Student: What surface does this antibody Fv cover on its target, a PaaI family thioesterase? These are the sequences.

Target: MGSGTWWCSLLTLMDVAMAVAARSGDPGDRSVVTIEMKNNFMQAATGVLRVKTDTVRRTTTMAFCEAKLYNDQGEICCMATGTFKYLKRLATRNADGERVINDDSRL

Starting design: VH: QVQLQQSGAELMKPGASVKISCKSTGYTSPFYSIEWIKQRPGHGLEWIGEIYPRIGITNYNEKFKGKATFTADTSSNTAYMQLSSLTFEDSAVYYCARGDDDDDSYAMDYWGQGTSVTVSS VL: DIVMTQSPSSLSASLGGRVTITCKASQDINGRVGWYQHRPGKGPRLLIHYASKLQPGIPSRFSGGGSGRDYSFNISNLEPEDIATYYCLQDLIGYTFGGGTKLEIK

This is the structural model for those sequences.
Amino acid sequence: MGSGTWWCSLLTLMDVAMAVAARSGDPGDRSVVTIEMKNNFMQAATGVLRVKTDTVRRTTTMAFCEAKLYNDQGEICCMATGTFKYLKRLATRNADGERVINDDSRL
Amino acid sequence: QVQLQQSGAELMKPGASVKISCKSTGYTSPFYSIEWIKQRPGHGLEWIGEIYPRIGITNYNEKFKGKATFTADTSSNTAYMQLSSLTFEDSAVYYCARGDDDDDSYAMDYWGQGTSVTVSS
Amino acid sequence: DIVMTQSPSSLSASLGGRVTITCKASQDINGRVGWYQHRPGKGPRLLIHYASKLQPGIPSRFSGGGSGRDYSFNISNLEPEDIATYYCLQDLIGYTFGGGTKLEIK
């Protein structure tokens, strides 16, 4: 098992995949944070990888997701479950304040 | 039970800065928010913005960007709001409140007692 | 931003009576409204969240309802402790308070 580095990369991949699924199903396109995640590593993840995600349940402020990772032979390599919290959204600030008020009165 | 205790009243001069504290006691989830609300005399309530202390995320009402700054010290469960370049319009009672971590809403279920800030020449 | 238009701005009622306060949102907020009580000298208190869900420990004489853009809040069997200013709050996009309703008991 290629071990610590591999595990960190797969953890990040599964987390991001589920977070994207949680966000893409949200009409408000709110940011999410991971409350918790569990991964089951079943075999080495090699070659071209595909992740399938599903939002099993969504509430007003939370999403419960699962993900499965497959190799190019169609074999499952990793399964994950995750719980995500939707952060409240302002109309103009989802982009971390990258906006600048676009007039010469700004200081 | 959750309680929010705010720092005491402040008498300030125009142009100064003030920092208000909000200490949380009791159980809170790791994903709670602290909300800041302004009430000028004779006016209603106005949302200033929020901080998620454990995550470090802040969101500001556009009207208060540059006026208010939020920080938190998670080791003491204390959130802070700094108001800069004070003017007479900043004279108000300021509340902190916990954003509800209920999966049904973002309602603010616990509130501090309020901190009066008076800006006077 | 979502504007919350609260009515009336003040009202007076008798002990044991009933009052109704309304809030109209500038757009559909799908029940994303809470009702808060602000008694003099105290911090506000959450009474109702998600339009109609009563907070634990809040008496059932407080109630809320509505949908879409139109929401109502009711107090029945008024008691002296109900003297307060009441606010609606939308939480769909940011927070926007209604203008408040000052309740007096005559």

Tutor: It covers strands and neighbouring loops that mix hydrophobic side chains, threonines and positive charges. Every structure and outcome here is predicted, and none is measured. Binder residues carry HC or LC for heavy or light chain, and unmarked residues are the target's. Numbering runs sequentially along each chain.

Student: HC Phe31 rests against Ile35, while HC Ile57 grazes Val33 and Leu87. What is the verdict on aspartate in place of HC Phe31 with valine in place of HC Ile57: tighter, looser or the same?

Tutor: Looser, by prediction. No reliable pose emerges, but a charged aspartate probably suits the nonpolar Ile35 poorly.

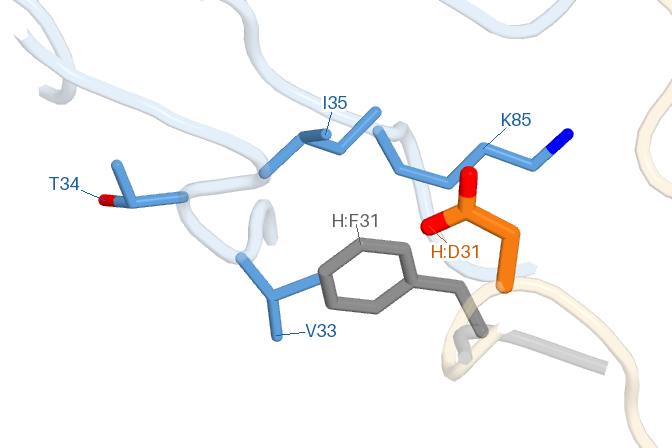
Aspartate in place of HC Phe31 near Ile35, with the old side chain gray, the new one orange and target residues blue. In every panel, a dashed line is a polar contact in that particular model; the text goes by what most predictions agree on, which may be fewer bonds.

Student: HC Glu35 forms a salt bridge with Lys88, and HC Ser105 brushes Thr60 and Thr61. With tryptophan in place of HC Glu35 and histidine in place of HC Ser105, does the variant bind less or more avidly?

Tutor: Less avidly, the prediction says. Its placement is uncertain, though removing a charge partner of Lys88 may contribute.

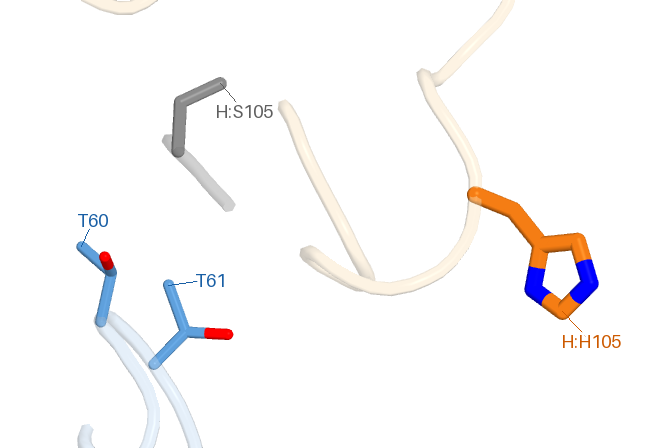
Histidine in place of HC Ser105, near Thr60 and Thr61.

Student: HC Asp103 lies along Thr59 to Met62, making backbone hydrogen bonds. HC Tyr106 hydrogen-bonds to Arg30 and the Tyr86 backbone, and touches Thr61 and Lys88. Do histidine in place of HC Asp103 and leucine in place of HC Tyr106 weaken binding?

Tutor: Yes, predicted binding weakens. The pose is unresolved, but leucine's lack of a hydrogen-bonding side chain could matter.

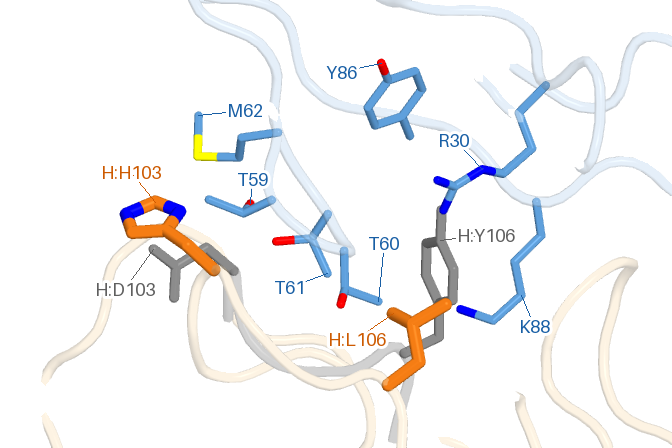
Histidine in place of HC Asp103 and leucine in place of HC Tyr106, near Arg30, Thr61 and Tyr86.

Student: HC Asn59 touches Leu90. Does isoleucine in its place reduce binding, alongside threonine in place of HC Ile57 and tryptophan in place of HC Tyr106?

Tutor: Yes, it reduces computed binding, leaving no dependable pose. Perhaps an aromatic ring alone cannot replace that tyrosine, though any of the three mutations could be responsible.

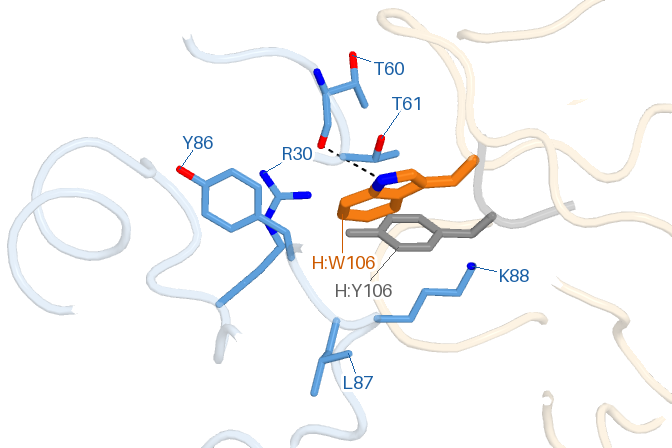
Tryptophan in place of HC Tyr106, near Arg30, Tyr86 and Lys88.

Student: LC Arg32 touches Thr60 and sits near Arg30, another positive charge. Is binding tighter, looser or the same with glutamate in place of LC Arg32 and tyrosine in place of HC Phe31?

Tutor: Looser, as modelled. Removing repulsion sounds helpful, and without a trustworthy pose the contacts offer no explanation.

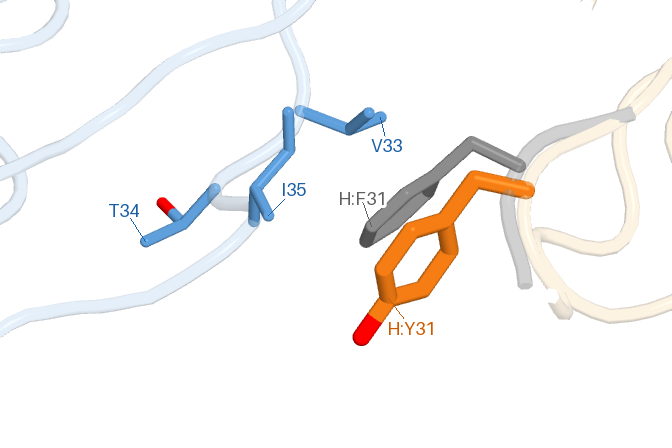
Tyrosine in place of HC Phe31, near Val33, Thr34 and Ile35.

Student: HC Tyr52 leans on Leu87. Does a variant with arginine in place of HC Tyr52 and leucine in place of HC Phe31 bind less or more avidly?

Tutor: Less avidly in the prediction, so the starting sequence remains the working design. The geometry is unclear, but both rings may fit this nonpolar patch better than their replacements.

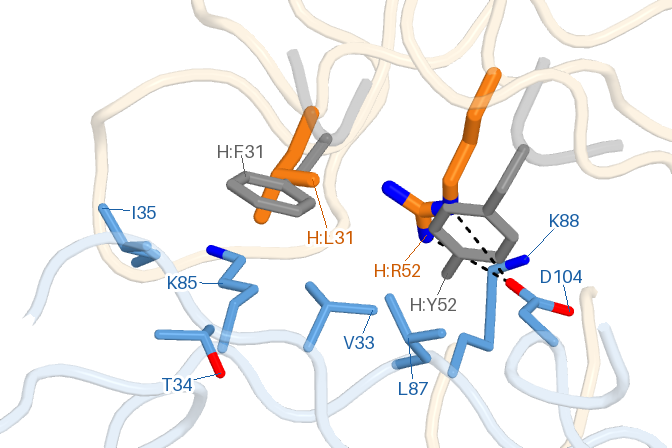
Leucine in place of HC Phe31 and arginine in place of HC Tyr52, near Ile35 and Leu87.

Student: HC Glu50 pairs with Lys88, and HC Ile55 contacts Val33. Do aspartate in place of HC Glu50 and tyrosine in place of HC Ile55 weaken binding?

Tutor: No, they strengthen predicted binding, and both enter the working design. The shorter acid keeps the salt bridge, while tyrosine retains Val33 and adds a hydrogen bond to the Thr34 backbone. HC Asp100 also gains a salt bridge with Lys85. These additions plausibly help, though neither mutation is tested alone.

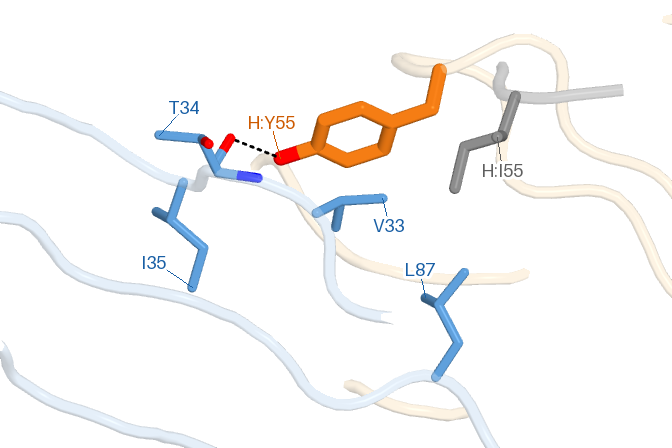
Tyrosine in place of HC Ile55, near Val33 and Thr34.

Student: HC Gly99 and HC Asp101 make no lasting target contact. Do asparagine in place of HC Gly99 and tryptophan in place of HC Asp101 reduce binding?

Tutor: No, modelled binding increases, and both are kept. Tryptophan lies against Val33, Ile35, Lys85 and Leu87, while asparagine finds no steady partner. The binder shifts, with HC Asp104 gaining hydrogen bonds to Thr59 and the Thr60 backbone, and HC Asp100 losing Lys85. Burying nonpolar surface probably outweighs that loss.

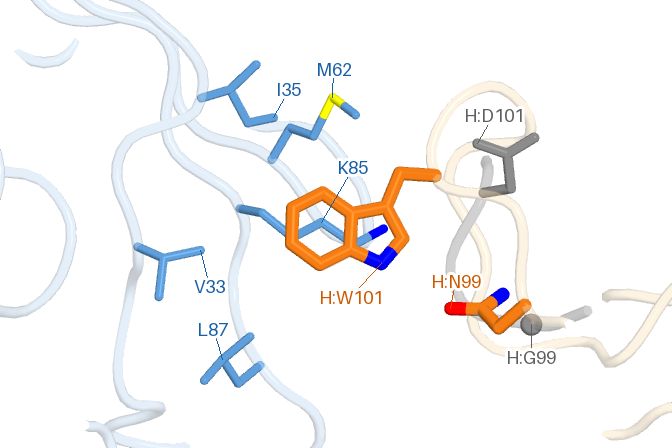
Asparagine in place of HC Gly99 and tryptophan in place of HC Asp101, with Val33, Ile35 and Lys85.

Student: LC Ile93 contacts Arg89, Leu90 and Ala91, while LC Tyr95 and HC Tyr106 touch Lys88. What is the verdict on valine in place of LC Ile93, aspartate in place of LC Tyr95 and glutamine in place of HC Tyr106?

Tutor: Much looser than the working design, by prediction. No pose is convincing, but stripping two rings from around Lys88 may be costly.

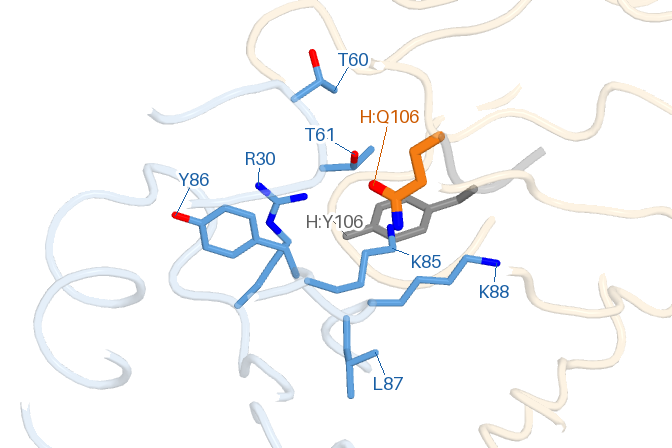
Glutamine in place of HC Tyr106, near Arg30, Tyr86 and Lys88.

Student: Take aspartate in place of HC Glu35, proline in place of HC Tyr106 and isoleucine in place of LC Tyr95, all positions touching Lys88. Does this bind less or more avidly?

Tutor: Far less avidly, as computed, with no settled pose. The charge survives, so I suspect lost reach, lost ring packing or proline's backbone constraint.

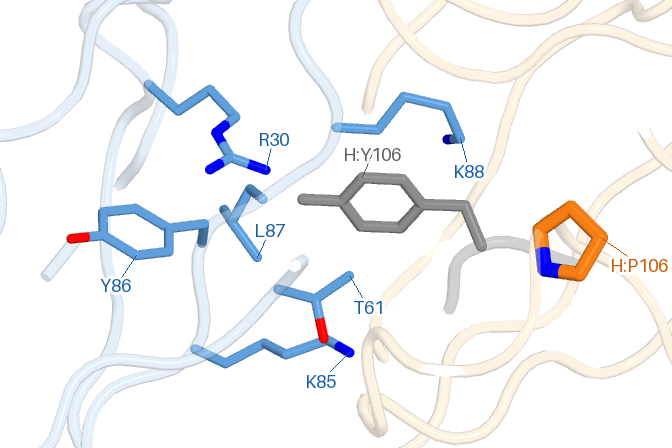
Proline in place of HC Tyr106, near Arg30, Tyr86 and Lys88.

Student: LC Gly94 bonds backbone to backbone with Arg89, while HC Ser33 and HC Asp109 lack steady target contacts. Do glutamate in place of LC Gly94, threonine in place of HC Ser33 and glutamate in place of HC Asp109 weaken binding?

Tutor: No, predicted binding strengthens, and all three join the working design. LC Glu94 keeps the backbone bond, lies against Leu90 and Ala91, and hydrogen-bonds to the Ala91 backbone. That may offset packing lost elsewhere, including HC Trp101 against Leu87, although the other mutations could help indirectly.

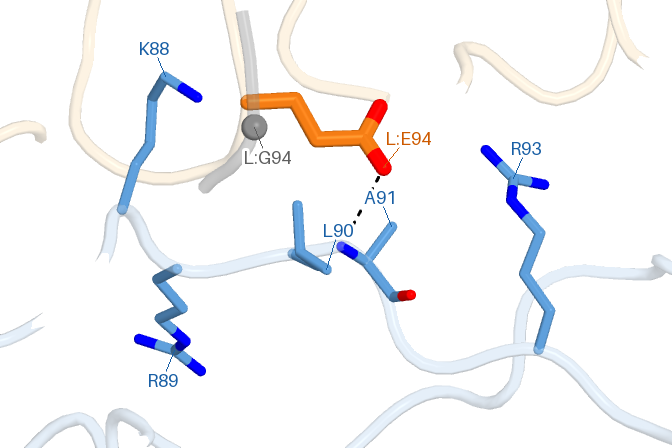
Glutamate in place of LC Gly94, near Arg89, Leu90 and Ala91.

Student: HC Asp104 now hydrogen-bonds along Thr59, Thr60 and Thr61, and LC Ile93 still spans Arg89 to Ala91. Do tyrosine in place of HC Asp104 and tryptophan in place of LC Ile93 reduce binding?

Tutor: Yes, expected binding drops sharply. The arrangement is uncertain, but bulky rings may disrupt the threonine bonds or crowd either loop.

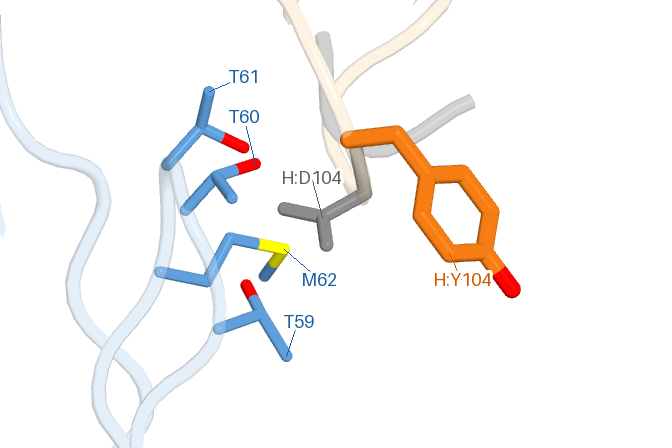
Tyrosine in place of HC Asp104, near Thr59, Thr60 and Thr61.

Student: HC Tyr106 still bonds to Arg30, with LC Arg32 near that charge. Is binding tighter, looser or the same with arginine in place of HC Tyr106 and leucine in place of LC Arg32?

Tutor: Much looser, as modelled. The new arginine holds no steady contact, and leucine only skims Thr60. The binder moves, breaking the bridge from HC Asp50 to Lys88 and some HC Asp104 bonds. Losing the tyrosine's anchoring is a likely cause.

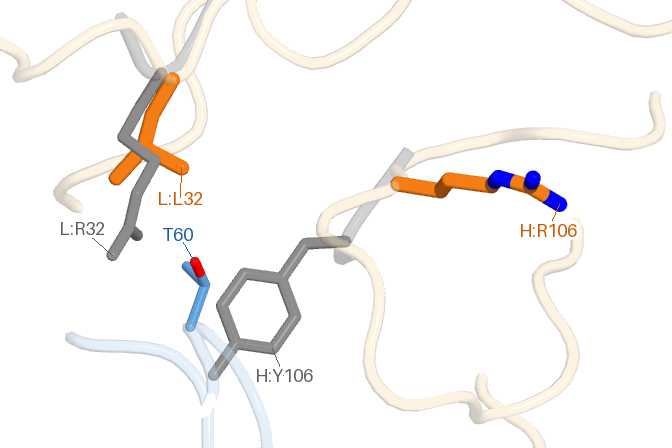
Arginine in place of HC Tyr106 and leucine in place of LC Arg32, with Thr60.

Student: HC Phe31 meets Ile35, HC Tyr52 meets Leu87 and the Lys88 backbone, and HC Tyr55 meets Val33 and the Thr34 backbone. With lysine, arginine and threonine in their respective places, does the variant bind less or more avidly?

Tutor: Far less avidly, the prediction says, and no clear pose appears. Trading three rings for polar side chains, two of them positive, probably suits this hydrophobic, lysine-bordered patch badly.

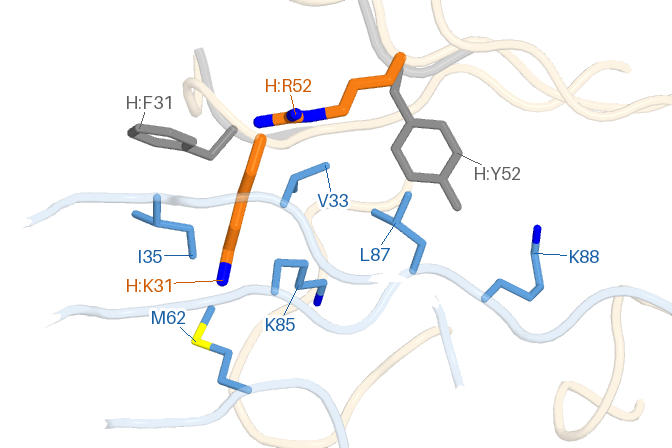
Lysine in place of HC Phe31 and arginine in place of HC Tyr52, near Ile35, Lys85 and Leu87.

Student: LC Glu94 holds Arg89 to Ala91. Does proline in its place weaken binding, together with tyrosine in place of HC Phe31 and phenylalanine in place of HC Tyr55?

Tutor: Yes, predicted binding weakens greatly. Both rings keep their packing partners, but the Thr34 bond disappears, proline makes no stable contact and the pose changes. Proline lacks a backbone NH and phenylalanine a hydroxyl, so lost hydrogen bonds may explain it.

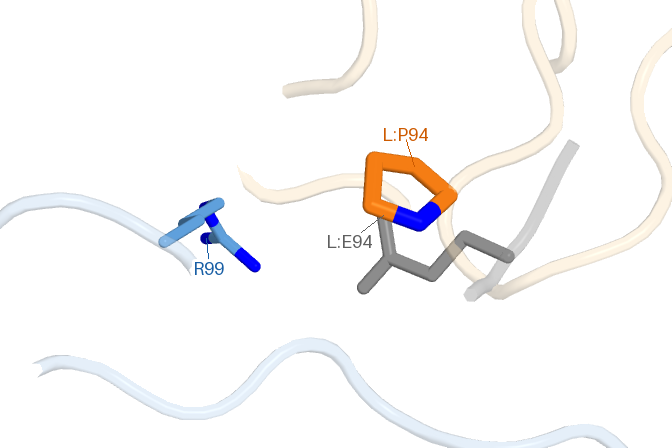
Proline in place of LC Glu94, with target Arg99.

Student: Which design comes out best overall?

Tutor: The working design with HC Thr33, HC Asp50, HC Tyr55, HC Asn99, HC Trp101, HC Glu109 and LC Glu94. It is predicted to bind far better than the start, with a confidently modelled interface.

Its sequence is: VH: QVQLQQSGAELMKPGASVKISCKSTGYTSPFYTIEWIKQRPGHGLEWIGDIYPRYGITNYNEKFKGKATFTADTSSNTAYMQLSSLTFEDSAVYYCARNDWDDDSYAMEYWGQGTSVTVSS VL: DIVMTQSPSSLSASLGGRVTITCKASQDINGRVGWYQHRPGKGPRLLIHYASKLQPGIPSRFSGGGSGRDYSFNISNLEPEDIATYYCLQDLIEYTFGGGTKLEIK

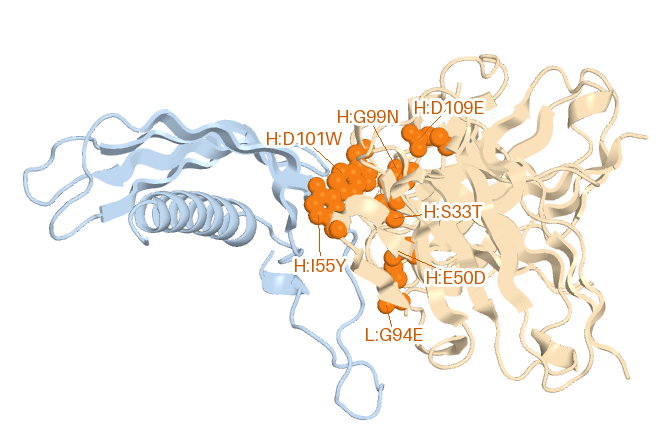
The final complex, with the target pale blue, the binder pale orange and mutated side chains as orange spheres.

Student: So what does this target want from a binder?

Tutor: The predictions favor aromatic cover over Val33, Ile35 and Leu87, supplied by HC Phe31, HC Tyr52, HC Tyr55 and HC Trp101, with the tyrosines also bonding to target backbone. Around Lys88 they favor acids, HC Glu35 and HC Asp50, plus the rings of LC Tyr95 and HC Tyr106, the latter also reaching Arg30. The threonine loop suits a small hydrogen-bonding residue like HC Asp104, while Arg89 to Ala91 suits LC Ile93 for packing and LC Glu94 for packing and backbone bonds.

They argue against replacing HC Tyr106, putting charges on the hydrophobic patch, adding bulk against those loops, or using proline in place of LC Glu94. Because the mutations always come in groups, each preference remains an inference.